# Side-chain edits in a nanobody against an Escherichia tail fiber assembly protein

The target was a tail fiber assembly protein from Escherichia: PITEAEKLFRIREAEETKNSLMQVASEHIAPLQDAVDLEIATEEENSLLEAWKKYRVLLNRVDTSTA

The starting binder was a nanobody, numbered sequentially along its chain: EVQLVESGGGLVQPGGSLRLSCAASGRILSFHTSAWFRQAPGQEREFVAGIGPLDDETLYADSVRGRFTNSRDNSKNTLYLQMNSLRAEDTAVYYCAAVLVVPEDRIRDENYYDYWGQGTLVTVSS

Predicted complex (target, then binder):
Amino acid sequence: PITEAEKLFRIREAEETKNSLMQVASEHIAPLQDAVDLEIATEEENSLLEAWKKYRVLLNRVDTSTA
Amino acid sequence: EVQLVESGGGLVQPGGSLRLSCAASGRILSFHTSAWFRQAPGQEREFVAGIGPLDDETLYADSVRGRFTNSRDNSKNTLYLQMNSLRAEDTAVYYCAAVLVVPEDRIRDENYYDYWGQGTLVTVSS
Repeated sequence: PITEAEKLFRIREAEETKNSLMQVASEHIAPLQDAVDLEIATEEENSLLEAWKKYRVLLNRVDTSTA
Repeated sequence: EVQLVESGGGLVQPGGSLRLSCAASGRILSFHTSAWFRQAPGQEREFVAGIGPLDDETLYADSVRGRFTNSRDNSKNTLYLQMNSLRAEDTAVYYCAAVLVVPEDRIRDENYYDYWGQGTLVTVSS
């Protein structure tokens, strides 16, 4: 059986991973959104933007309280 | 950085089964799109099966649908490919691949995947 300290470490690790990936997603989204807003986005940039936005939505829903 | 190591390949008779494993380290695989590709001698590498991040949907190449089952065990950070009803044309080196994000219509495109294992050989021969 895992200890309470081990559970808390796993929860913190999952939260840090989620937070890190939320930042990564936001960093990828920003320039793609700028390209779309300026109406100079390529077809590939539009597809990537949609994919990163979906990823960020799904990632935001992850519940890290149970590790 | 994700490190991927495939295992489970071998020699099997037509109609047989094998289970391939892809163990990941360095990053949690459930946050990635993960896929199997295969390459037969003299052929281009082709998509076999993929599974999206955070337990999203699984996709299969038409040639393996119904015979292969792709799954991910998040507790072991491992991707599995259960291959049943094997045929000679399934003979290939099988590669595990991963990427954080890929457009849905590009999941089958090997050029979108950032991380690759070294492959495991599956030979289907009588």

All structures and outcomes were obtained by computation, and none was measured experimentally.

## F31L+L100W

Predicted binding after F31L+L100W was much weaker, so the starting sequence remained the working design. In the binder's CDR1, Phe31 had rested against target Thr17, Leu21 and Leu59. Leucine kept only Leu21 and a backbone hydrogen bond to target Tyr55. In CDR3, tryptophan at position 100 retained target Leu21 and Trp52 but exchanged Tyr55 for Val24. Either edit could have caused the decline.

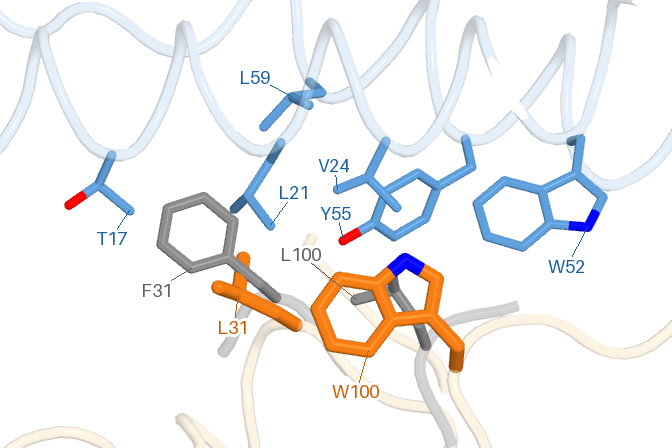
F31L+L100W is shown with old side chains in gray, new ones in orange, and target Thr17, Leu21, Val24, Trp52, Tyr55 and Leu59 in blue. These views use one predicted model apiece and draw its polar contacts as dashes; the text counts only contacts that most of the models share.

## L100A

The L100A mutant showed a large fall in predicted affinity and was discarded. Binder Leu100 had lain against target Leu21, Trp52 and Tyr55, whereas the mutant could not be placed reliably. A lone methyl group was probably too small for this hydrophobic patch.

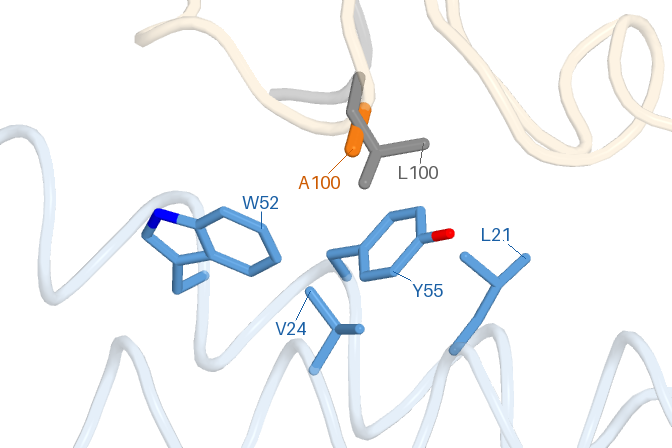
L100A is shown beside target Leu21, Val24, Trp52 and Tyr55.

## V101L

With V101L, the binder was predicted to hold the target less firmly. Leucine touched target Ala51, Trp52 and Tyr55, as valine had. However, binder Leu100 lost target Tyr55, and binder Tyr112 lost its hydrogen bond to target Glu44. The longer side chain may have displaced the surrounding loop, and valine was retained.

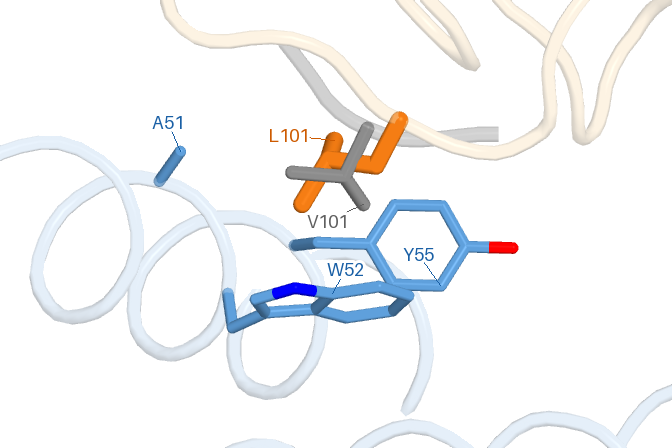
V101L is shown against target Ala51, Trp52 and Tyr55.

## L100M+P103R

As a result of L100M+P103R, computed affinity decreased sharply, and neither edit was kept. A flexible methionine replaced the binder's branched Leu100, and a charged arginine replaced its rigid Pro103, which had sat against target Ser47 and Leu48. No dependable bound structure emerged, so contacts could not apportion the loss.

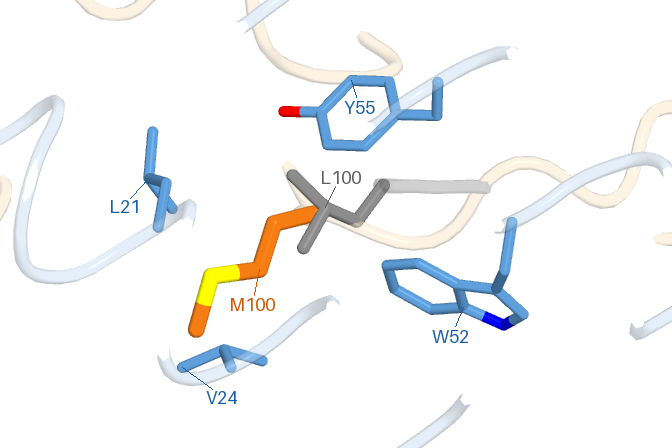
L100M is shown with target Leu21, Val24, Trp52 and Tyr55.

## F31D

The F31D mutant's modelled grip on the target was far looser than the working design's, and its placement was uncertain. A short carboxylate presumably could not replace the ring lying on target Thr17, Leu21 and Leu59, where burying a charge would be costly. The edit was dropped.

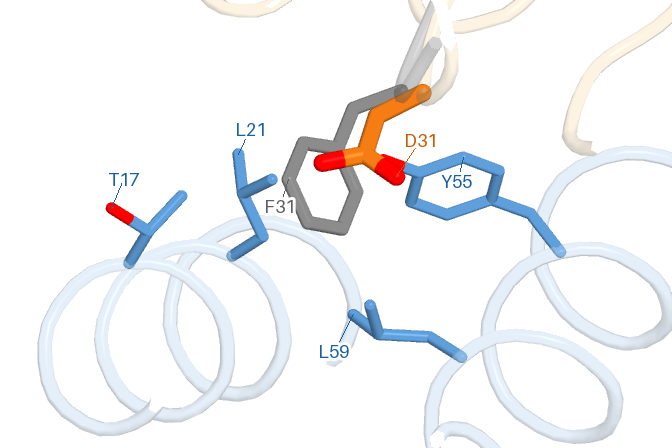
F31D is laid onto the earlier design's pose, beside target Thr17, Leu21, Tyr55 and Leu59.

## P53A+L54M

Binding after P53A+L54M was predicted to be stronger, and this mutant became the working design. In the binder's CDR2, Ala53 preserved proline's contact with target Tyr55. Binder Leu54 had touched target Leu58 and Val62, whereas methionine reached Tyr55, Leu58 and Leu59 as the binder shifted. Its flexible chain may have followed this nonpolar surface better, or removing proline may have let the loop settle, but neither edit was tested alone.

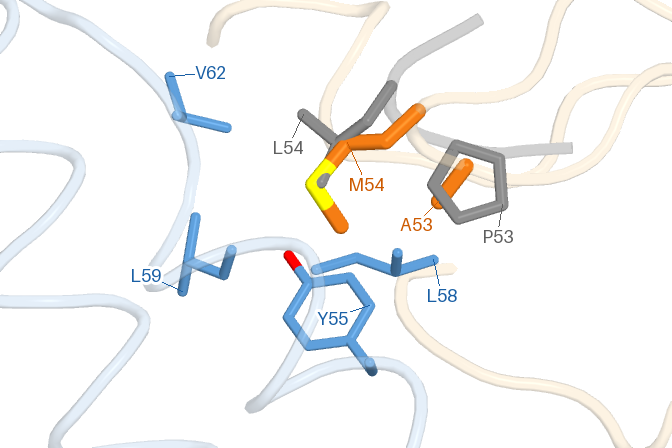
P53A+L54M is shown with target Tyr55, Leu58, Leu59 and Val62.

## V101Y

For V101Y, predicted affinity went down steeply, and the edit was rejected. Tyrosine kept valine's contacts with target Ala51 and Tyr55 but lost Trp52, and the binder moved. Together with V101L, this suggested little room for a larger side chain.

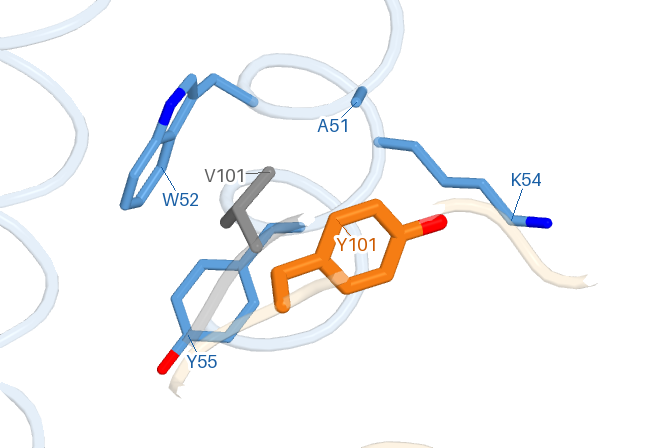
V101Y is shown beside target Ala51, Trp52, Lys54 and Tyr55.

## F31E

With F31E, the modelled binder held the target much less firmly. In the working design, which was retained, Phe31 touched target Thr17, Leu21, Leu59 and Val62. Glutamate lay against target Tyr55 and Leu58 instead, and the backbone hydrogen bond disappeared. As with aspartate, an acidic group appeared unsuited to the largely nonpolar site.

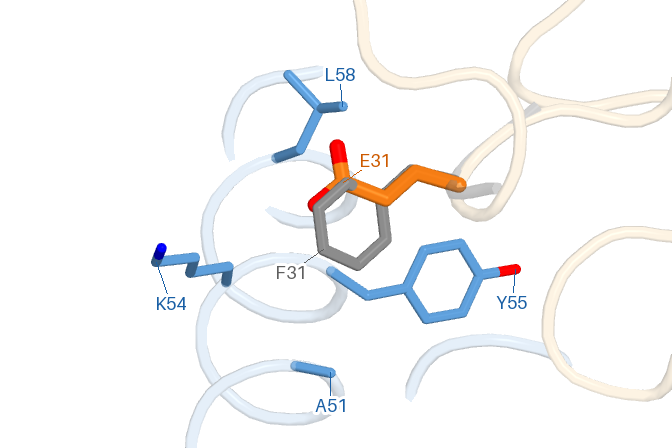
F31E is shown with the old binder laid onto the new pose, near target Ala51, Lys54, Tyr55 and Leu58.

## F31Y

As a result of F31Y, predicted affinity increased, and the edit joined the working design. Tyrosine preserved the ring's contacts with target Thr17, Leu21 and Leu59 and the backbone hydrogen bond to Tyr55, while losing Val62. No new bond from its hydroxyl appeared, so the contacts did not explain the gain.

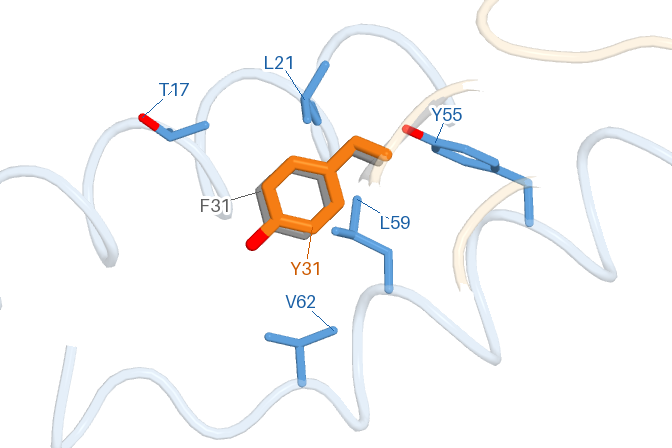
F31Y is shown among target Thr17, Leu21, Tyr55, Leu59 and Val62.

## P103K

The P103K mutant's predicted grip was looser than before, so proline stayed. Lysine still touched target Ser47 and added a hydrogen bond to it, but gave up Leu48. The new bond apparently did not compensate for proline's nonpolar contact or its stiffening of CDR3.

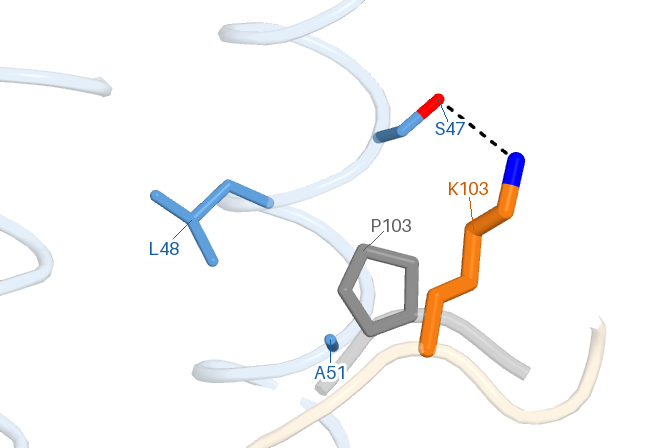
P103K is shown with target Ser47, Leu48 and Ala51.

## A53G+V101I

Computed binding after A53G+V101I was much weaker, and both edits were discarded. Binder Gly53 lost alanine's contact with target Tyr55, while binder Ile101 met the same three residues as valine. The missing methyl group, a more mobile CDR2 or crowding by isoleucine could each have contributed.

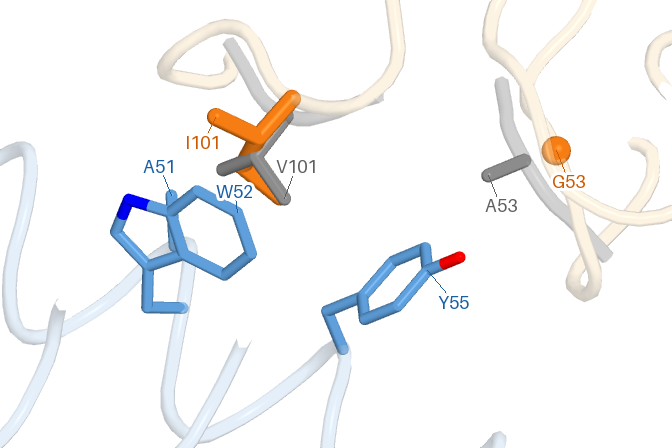
A53G+V101I is shown against target Ala51, Trp52 and Tyr55.

## Y112F

For Y112F, predicted affinity was essentially flat, and the working design kept tyrosine. Removing the hydroxyl abolished the hydrogen bond to target Glu44, which phenylalanine only grazed. That bond therefore seemed to contribute little.

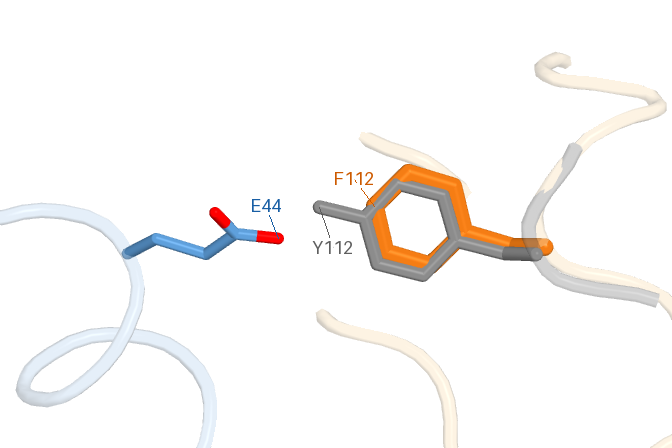
Y112F is shown next to target Glu44.

## Y31F+V102P

With Y31F+V102P, the binder was expected to hold the target less firmly, and the pair was set aside. Binder Phe31 regained target Val62, and Pro102, like the valine before it, only brushed the target. Binder Pro103 lost target Ser47, while binder Glu104 gained a backbone hydrogen bond to that serine but approached the like-charged target Glu50. Reversing the favorable F31Y probably explained part of the decline, and repulsion may have added to it.

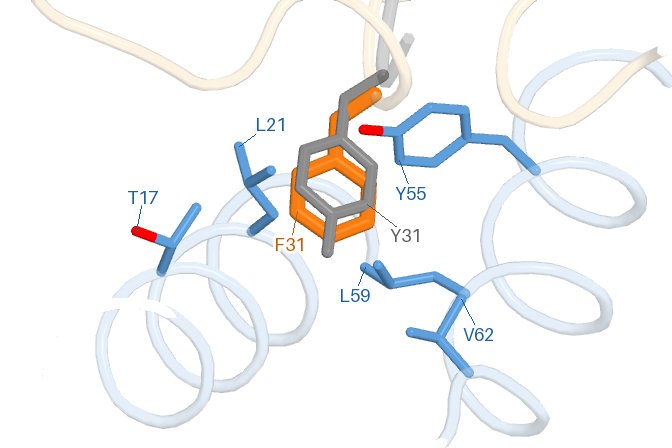
Y31F is shown among target Thr17, Leu21, Tyr55, Leu59 and Val62.

## Y31H+E104V

As a result of Y31H+E104V, modelled affinity decreased, and neither edit was adopted. Histidine retained target Leu21 and the backbone hydrogen bond but lost Thr17 and Leu59. Binder Glu104 had scarcely reached target Lys54, and valine made no lasting contact. The smaller, more polar ring was thus the likelier cause, although it was not tested alone.

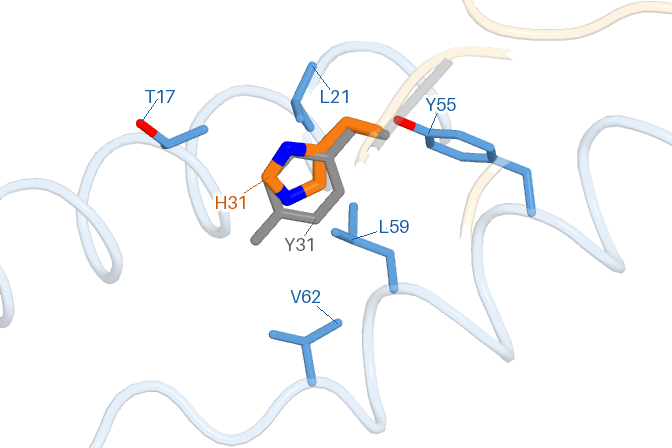
Y31H is shown beside target Thr17, Leu21, Tyr55, Leu59 and Val62.

## I28P+I107R+Y112R

The I28P+I107R+Y112R mutant's predicted grip was tighter than before, and it became the working design. Binder Arg112 formed a salt bridge with target Glu44 in place of tyrosine's hydrogen bond. Binder position 28 still only skimmed target Thr17, and position 107 still had no persistent partner, but binder Arg27 now leaned on target Leu21. Charge pairing and a proline-shaped CDR1 were both plausible explanations, and no single edit could be credited.

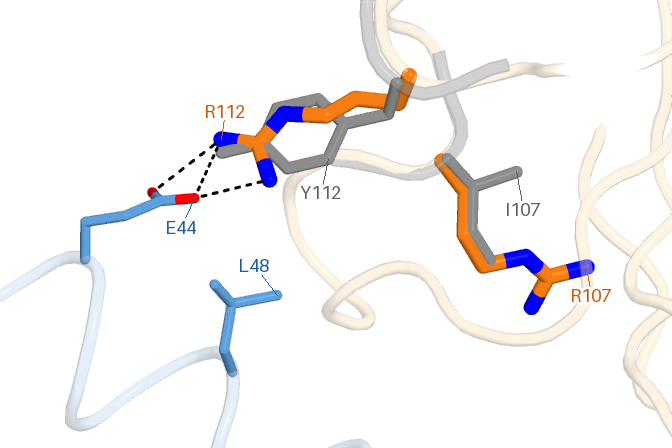
I107R and Y112R are shown with target Glu44 and Leu48.

## Y31I

Predicted binding after Y31I was weaker, so tyrosine was retained. Like leucine and histidine, isoleucine kept target Leu21 and the backbone hydrogen bond to Tyr55 but lost Thr17 and Leu59. Spanning this site appeared to require a six-membered aromatic ring.

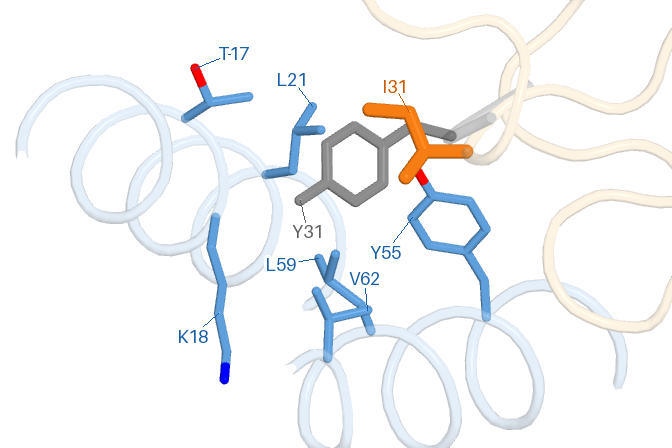
Y31I is shown among target Thr17, Lys18, Leu21, Tyr55, Leu59 and Val62.

## The resulting design and the target's preferences

The best design, predicted to bind far more strongly than the start, carried I28P+F31Y+P53A+L54M+I107R+Y112R: EVQLVESGGGLVQPGGSLRLSCAASGRPLSYHTSAWFRQAPGQEREFVAGIGAMDDETLYADSVRGRFTNSRDNSKNTLYLQMNSLRAEDTAVYYCAAVLVVPEDRRRDENRYDYWGQGTLVTVSS

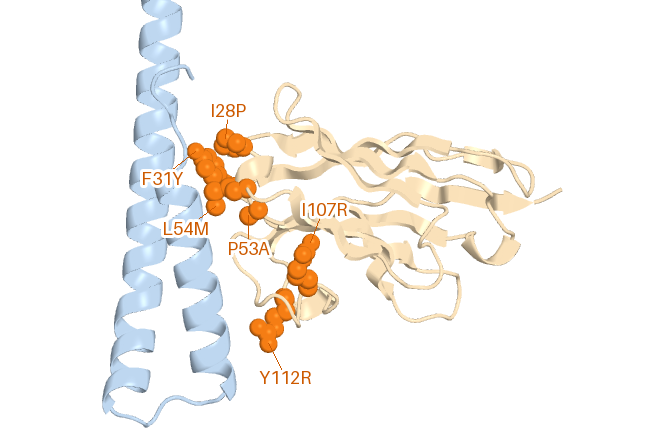
The final complex is shown with the target in pale blue, the binder in pale orange, and side chains that differ from the start as orange spheres.

The predictions favored a closely fitted, mostly nonpolar surface against the target's helices around Leu21, Trp52, Tyr55 and Leu59. Binder position 31 did best with tyrosine, followed by phenylalanine, bridging target Thr17, Leu21 and Leu59. In CDR2, binder Ala53 and Met54 were favored as a pair over target Tyr55, Leu58 and Leu59. In CDR3, no tested replacement improved on binder Leu100, the compact Val101 or the rigid Pro103.

Polar contacts bordered this core in the final model. Binder Arg112 paired with target Glu44, binder Asp55 took over from Asp56 in pairing with target Lys54, and binder Arg27 hydrogen-bonded to target Ser20, although their individual value was not established. On the binder, the predictions disfavored acidic or smaller side chains at position 31, truncation at 100, extra bulk at 101 and long basic side chains at 103.